Researcher: The target is a J domain-containing protein from the PVC group.

Target sequence: MLRLFEPTNVISLERAEVLSEATIDNFHFKVTLNPVEKSSCILWFKDCLVSDIFEALGKFSYFDKRNVLDFIVRYSTSVDLREEIDKRHFERRIDNLSPSYFKVIETLDERSKESAYRTLYDLDDIIEKGELAKKRKIMAKKFHPDAGGDHRAMTVINEAYEFLLTRATP

Starting binder: MSEEQKAKNRAHNRRIILRFFRKQFGVAGRGEKLSPETIEELRDLANRAKTPKVREFLLVFLEAFLEMQ

Folding the sequences together gives this model.
Amino acid sequence: MLRLFEPTNVISLERAEVLSEATIDNFHFKVTLNPVEKSSCILWFKDCLVSDIFEALGKFSYFDKRNVLDFIVRYSTSVDLREEIDKRHFERRIDNLSPSYFKVIETLDERSKESAYRTLYDLDDIIEKGELAKKRKIMAKKFHPDAGGDHRAMTVINEAYEFLLTRATP
Amino acid sequence: MSEEQKAKNRAHNRRIILRFFRKQFGVAGRGEKLSPETIEELRDLANRAKTPKVREFLLVFLEAFLEMQ
Repeated sequence: MLRLFEPTNVISLERAEVLSEATIDNFHFKVTLNPVEKSSCILWFKDCLVSDIFEALGKFSYFDKRNVLDFIVRYSTSVDLREEIDKRHFERRIDNLSPSYFKVIETLDERSKESAYRTLYDLDDIIEKGELAKKRKIMAKKFHPDAGGDHRAMTVINEAYEFLLTRATP
Repeated sequence: MSEEQKAKNRAHNRRIILRFFRKQFGVAGRGEKLSPETIEELRDLANRAKTPKVREFLLVFLEAFLEMQ
């Protein structure tokens, strides 16, 4: 059995804030915050057919790496952490967009524009007004002319916003 | 599948999980930078799991951990 900490610390840390919990067959996995080390998480494991006690498998940093953040979001129960991770994912996604991406959107016919606008905003069939507004704000910070952005990008972002708003749920 | 075979598969998966994470995190439980050889061994170990969900979980966690390196 892998030991991360003294026995007393293990018990304390097992009861720390649960970020994610998953059941895979008889195996229970938990990811908790590490109250001693704020930037790290602990992965816990229990075989429910063998033991009532979680054992620590290891610890890892969660806020610096995209793939670990994606894993935690998949199993996270914290609304604030999930929102921050979703924001980071969207920010990274739009950092890769070039001026030519926006130029292509401008040239699309009306039918193709809706699909392109949904892709730009990374939205599925159901559009929530709040999510739409948050994403426009994030894109504005990245593509506003004051930040060195292309004015065409902001035009397209705003046109997409107005279009998608007509499709959003109240 | 018989209850006996299901129990064997569960015991097998338990051993795979424990061996996987012991190898990935090491004795101190903090993890080290993983050598290419260790990464291959971890993938092989995960692929020996008897259920797709266990296999996928181990492989996804490994990829996330490698991003941390």

Modeller: Every structure and every gain, loss or tie here is computed, not measured.

Researcher: Could N13->D/I39->V/V60->G boost the binder's predicted affinity?

Modeller: Yes, a large boost is predicted. Position 13 stays against target F27, 39 has no lasting contact, and 60 still grazes target F71. The binder repositions, bringing its F61 against target V68, while its F65 meets target K65 and forms a backbone hydrogen bond. Glycine may let helix 3 settle closer, but no substitution is isolated. This becomes the parent sequence.

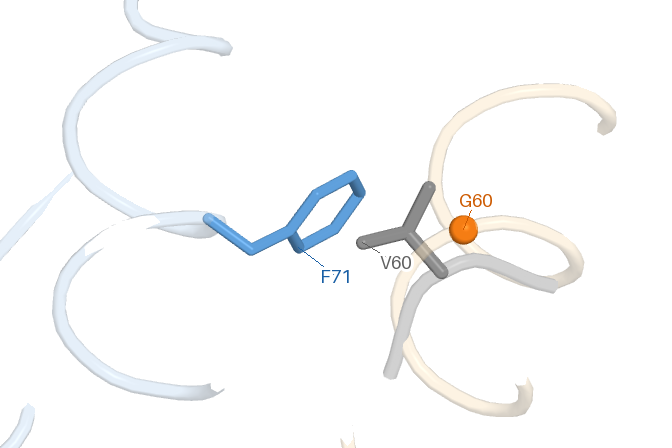
V60->G beside target F71, with the old side chain gray, the new residue orange and the target blue. Throughout, dashed lines are the polar contacts of just the one model drawn; some don't hold up in repeat predictions, and the text doesn't count them.

Researcher: Could E56->R cost some modelled grip?

Modeller: Yes, the modelled grip loosens. Binder E56 skims target F71 and Y75. Arginine instead reaches target I85 and forms salt bridges with D86 and E131, but also approaches positively charged K135. Repulsion there may offset the new bridges.

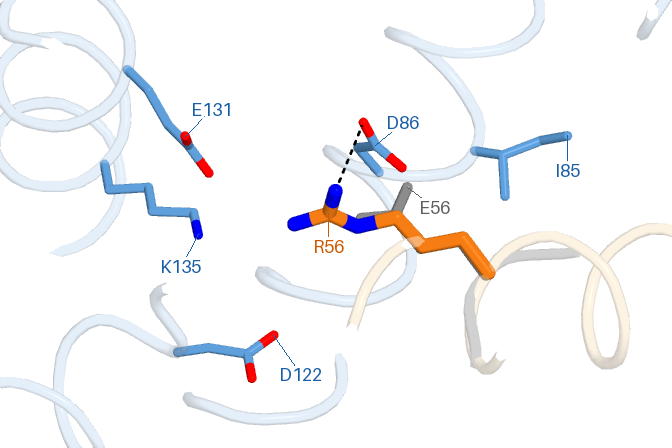
E56->R near target D86, E131 and K135, with the old binder overlaid on the new pose.

Researcher: So if I introduce K53->R/F57->L/F65->Y, does predicted binding go down?

Modeller: Yes, it is predicted to drop sharply. Binder R53 leans more on target I24, but the smaller L57 loses target F71, I72 and Y75, and Y65 loses the hydrogen bond to target K65. Disrupting these phenylalanine sites probably outweighs the gain.

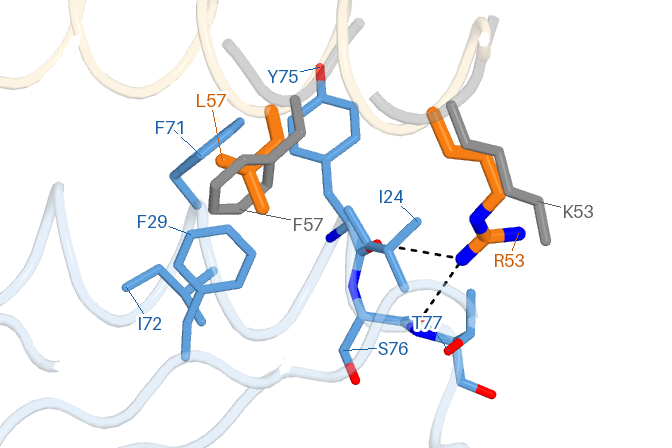
F57->L and K53->R among target I24, F29, F71, I72 and Y75.

Researcher: Tell me whether V54->I/A64->P/E67->A is expected to bind better or worse than the parent sequence.

Modeller: Far worse, by prediction. Binder I54 adds target I24, but P64 loses target V68, F71 and a backbone hydrogen bond to N67, and A67 gives up faint contacts. The binder moves, and its F65 loses its partners. Proline, lacking a backbone NH, may distort helix 3.

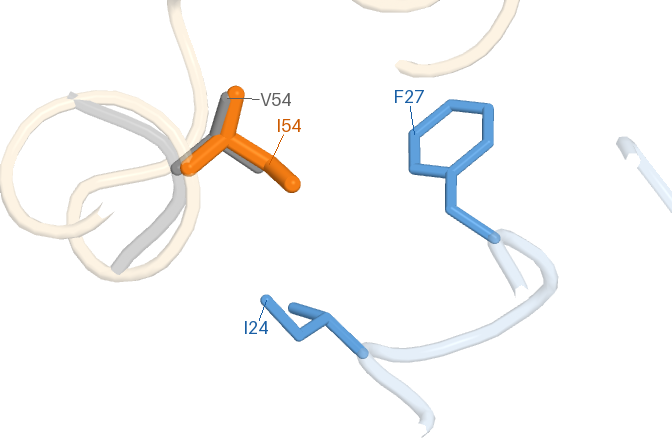
V54->I beside target I24 and F27, with the old binder overlaid on the new pose.

Researcher: Could F65->D strengthen computed binding?

Modeller: No, computed binding falls greatly. Binder F65 lies against target K65 and V68, whereas the variant cannot be placed reliably. Although aspartate could pair with lysine, this site seems to prefer a broad nonpolar ring.

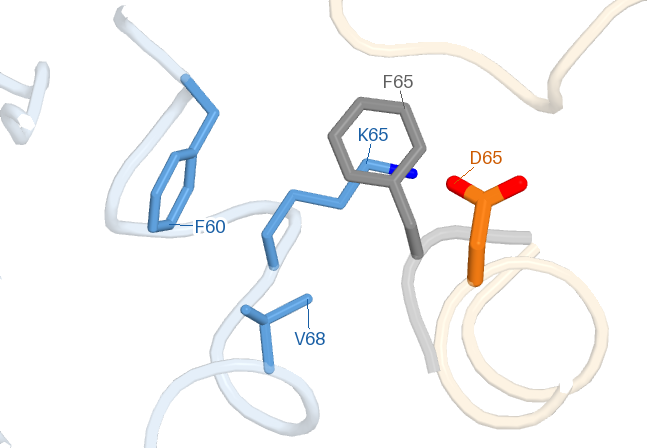
F65->D overlaid on the earlier pose, near target F60, K65 and V68.

Researcher: Could F57->Y weaken the predicted hold?

Modeller: Yes, the predicted hold loosens greatly, and no dependable arrangement emerges. Binder F57 nestles among target I24, F29, F71, I72 and Y75. Tyrosine adds only a hydroxyl, suggesting that this greasy pocket lacks room or a hydrogen-bond partner for it.

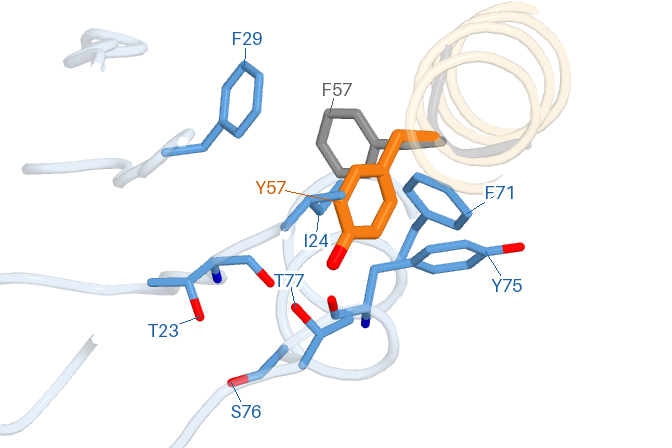
F57->Y overlaid on the earlier pose, among target I24, F29, F71 and Y75.

Researcher: If I introduce R43->E, does modelled binding go down?

Modeller: No, modelled binding goes up. Neither residue at this position in binder helix 2 contacts the target consistently, so contacts don't explain the gain. The charge reversal might act at longer range. E43 joins the parent sequence.

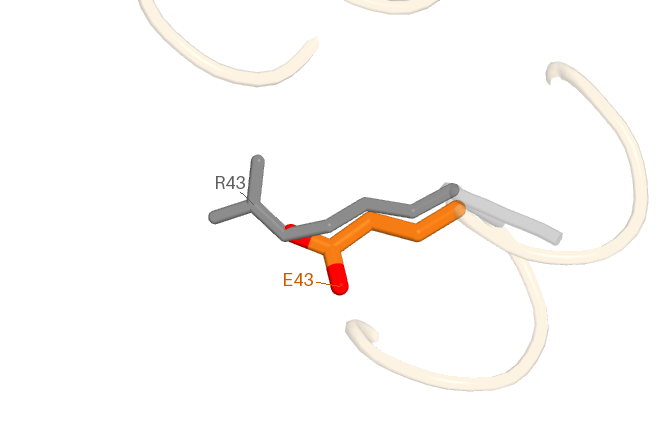
R43->E, with no target residue close enough to draw.

Researcher: Does E67->V leave predicted binding better or worse?

Modeller: Predicted binding is worse. In the current parent sequence, E67 hydrogen-bonds to target N67. Valine's side chain cannot, and merely brushes it, while binder F57 loses target I72. A polar partner seems useful here.

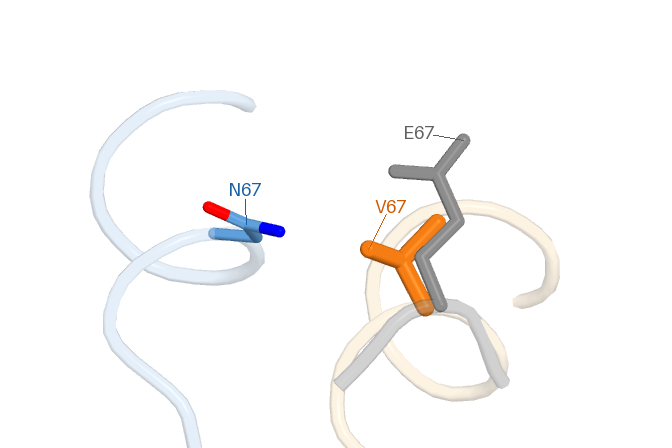
E67->V beside target N67.

Researcher: Could F61->V/F65->Y/M68->D raise the expected affinity?

Modeller: No, a large reduction is expected. Binder F61 contacts target L43, V68, F71 and I72; valine keeps only F71. The binder shifts, and its Y65 loses target K65. Binder D68 gains a hydrogen bond to target N67, apparently too little to replace the lost nonpolar contact.

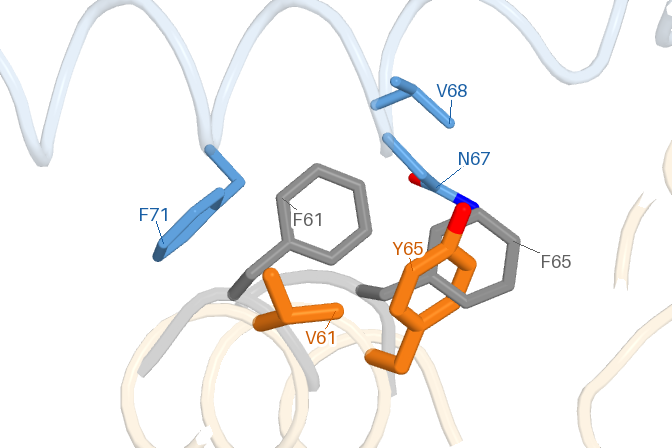
F61->V and F65->Y near target N67, V68 and F71, with the old binder overlaid on the new pose.

Researcher: Could K53->R alone cost some computed grip?

Modeller: No, the computed grip stays about level. Binder K53 rests on target I24 and Y75; arginine, also long and positive, lightly touches those plus T23 and D25. This suggests that F57->L/F65->Y drove the earlier loss. The parent sequence keeps K53.

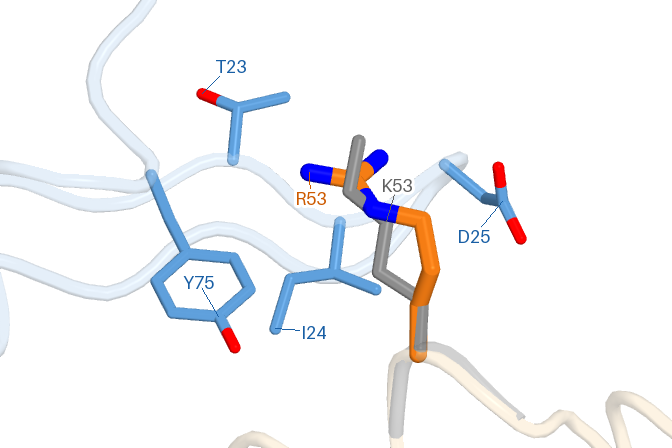
K53->R near target T23, I24, D25 and Y75.

Researcher: With F25->R/F57->K/F61->H, does predicted binding fall?

Modeller: Yes, it is predicted to fall steeply, with no trustworthy placement. Binder F25 covers target L43, L57, G58 and F60, while binder F57 and F61 share target F71 and I72. Burying charged or polar replacements on these surfaces is probably costly.

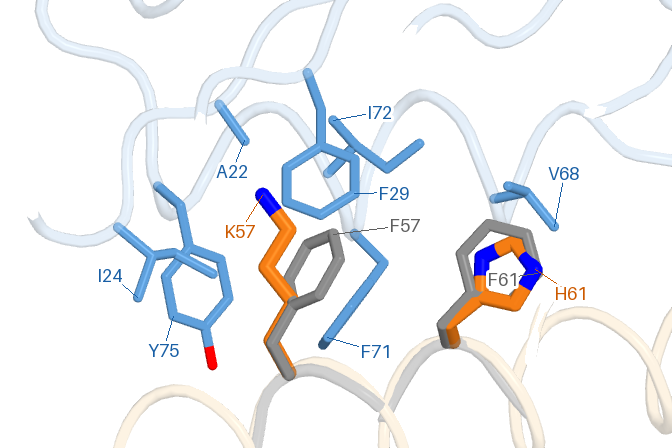
F57->K and F61->H overlaid on the earlier pose, among target I24, F29, V68, F71 and I72.

Researcher: Tell me whether E56->L/F57->V/E67->L improves or worsens modelled binding.

Modeller: Modelled binding is much worse. In the repositioned binder, L56 finds target R82 and L67 trades its hydrogen bond for target F71, but V57 retains only target I24. Valine is nonpolar yet probably too short for the pocket.

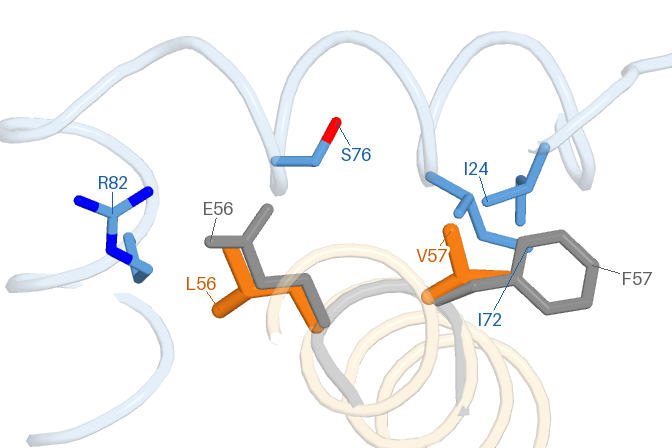
F57->V and E56->L near target I24, I72 and R82, with the old binder overlaid on the new pose.

Researcher: Could L18->K/G60->T/A64->P boost predicted affinity?

Modeller: No, a large loss is predicted. Binder K18 keeps target F45 and adds L57, but brings charge to a nonpolar surface. The binder moves, leaving its T60 and P64 without their predecessors' contact with target F71. Buried charge, added bulk or helix distortion could each contribute.

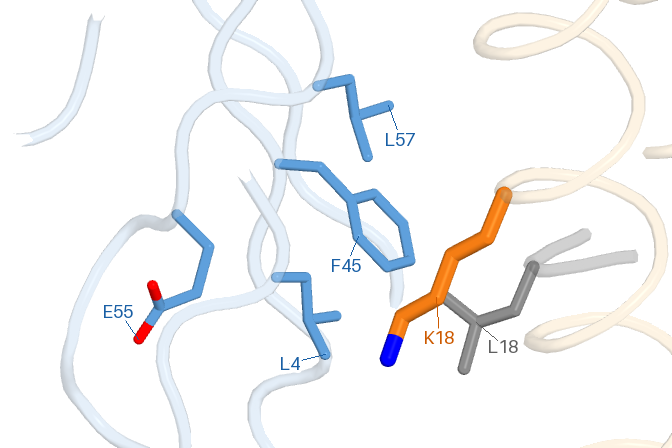
L18->K near target L4, F45, E55 and L57.

Researcher: Could F25->Y/K53->R/G60->E loosen the modelled grip?

Modeller: Yes, the modelled grip loosens greatly. Binder R53 gains a salt bridge to target D25, and E60 a hydrogen bond to target Y75. However, Y25 swaps target L43, L57 and F60 for M1, L4 and K59, and binder F21 and F61 lose contacts. The polar links seemingly cannot offset poorer packing.

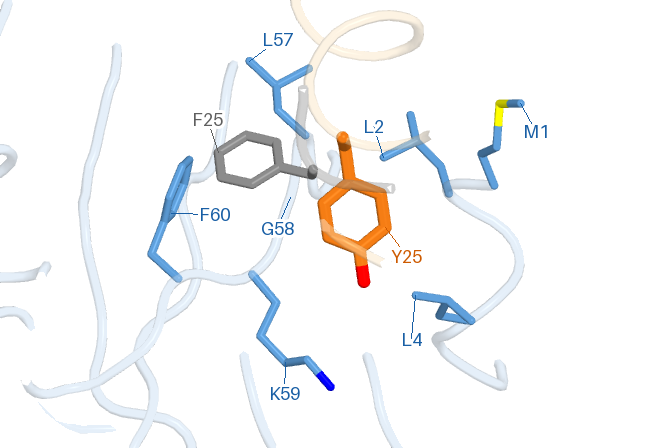
F25->Y near target M1, L4, L57, G58, K59 and F60.

Researcher: So if I introduce F25->L/A64->S/F65->I, does computed binding go down?

Modeller: Yes, computed binding drops heavily. Binder L25 keeps the same partners, but S64 loses target V68 and I65 loses target K65. The binder shifts, costing its F57 and F61 contacts too. The damage may lie mainly in helix 3, though this variant cannot separate the causes.

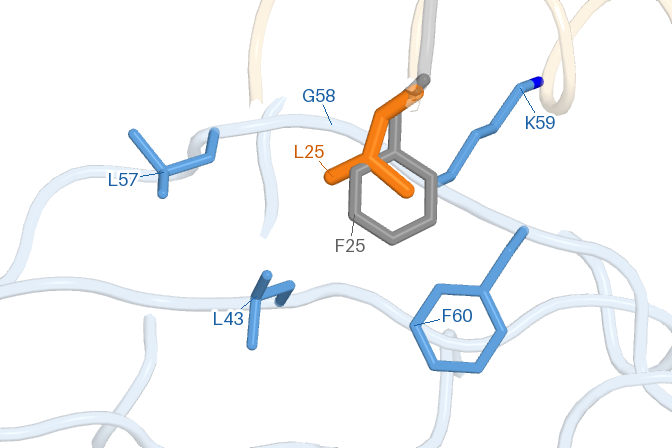
F25->L near target L43, L57, G58 and F60, with the old binder overlaid on the new pose.

Researcher: Is R10->Y/R14->I/F25->V predicted to bind better or worse than the parent sequence?

Modeller: Far worse in the prediction, and its placement is uncertain. Binder R10 rests on target L49, while R14 spans target F27, F45 and V50 and forms a salt bridge with D47. Isoleucine cannot make that bridge, and valine probably covers less than binder F25 does.

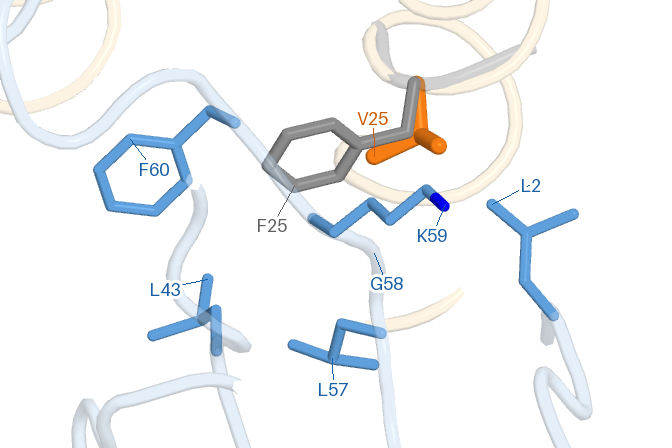
F25->V overlaid on the earlier pose, near target L43, L57, G58 and F60.

Researcher: Could K8->R/A64->P/E67->A increase expected affinity?

Modeller: No, a steep decrease is expected. Binder position 8 has no lasting contact either way. P64 loses target V68 and F71, A67 loses the bond to target N67, and the binder shifts its F65 off target K65. Every P64 variant fares much worse, consistent with helix disruption, though none isolates proline.

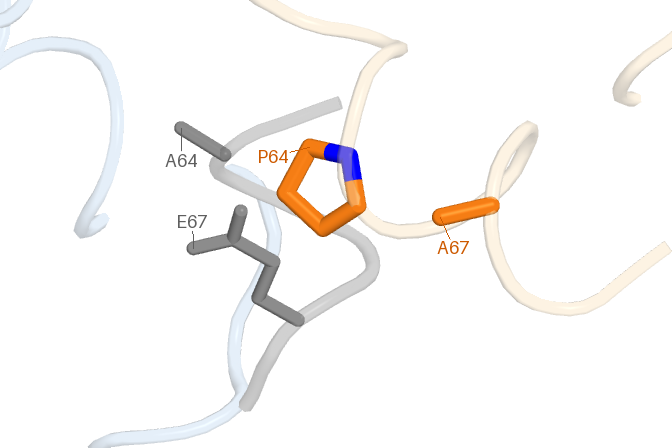
A64->P and E67->A, with the old binder overlaid on the new pose and no target residue close enough to draw.

Researcher: Which design comes out best overall?

Modeller: The one carrying N13->D/I39->V/R43->E/V60->G, predicted to bind far better than the start, with a confidently modelled interface.

Its sequence: MSEEQKAKNRAHDRRIILRFFRKQFGVAGRGEKLSPETVEELEDLANRAKTPKVREFLLGFLEAFLEMQ

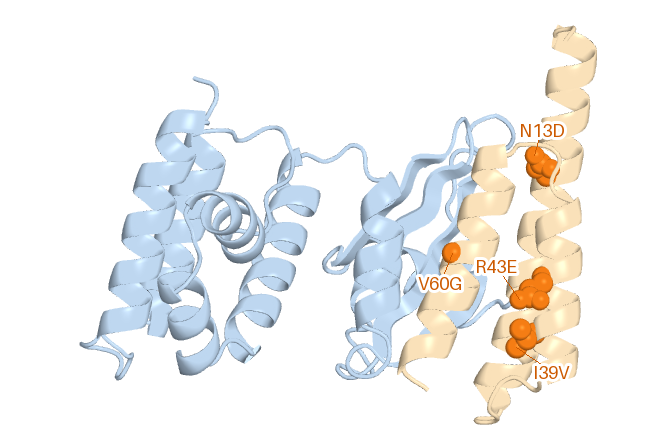
The final complex, with the target pale blue, the binder pale orange and side chains differing from the start as orange spheres.

Researcher: What does this target want from a binder?

Modeller: The predictions favor a phenylalanine-rich face across binder helices 1 and 3. On helix 1, nonpolar I17, L18, F21 and F25 cover the target's strands, and positive R14 pairs with target D47, though none is tested alone. On helix 3, F57 fills the pocket between the target's strands and helix, F61 spans target L43 and F71, and F65 lies against target K65 and V68. Single substitutions support phenylalanine at binder positions 57 and 65, a hydrogen-bonding glutamate at 67, and glutamate over arginine at 43 and 56.

Less directly, the predictions favor small residues at binder positions 60 and 64 and avoiding proline in helix 3. They disfavor shrinking the central rings or making them polar, even when new salt bridges or hydrogen bonds form elsewhere.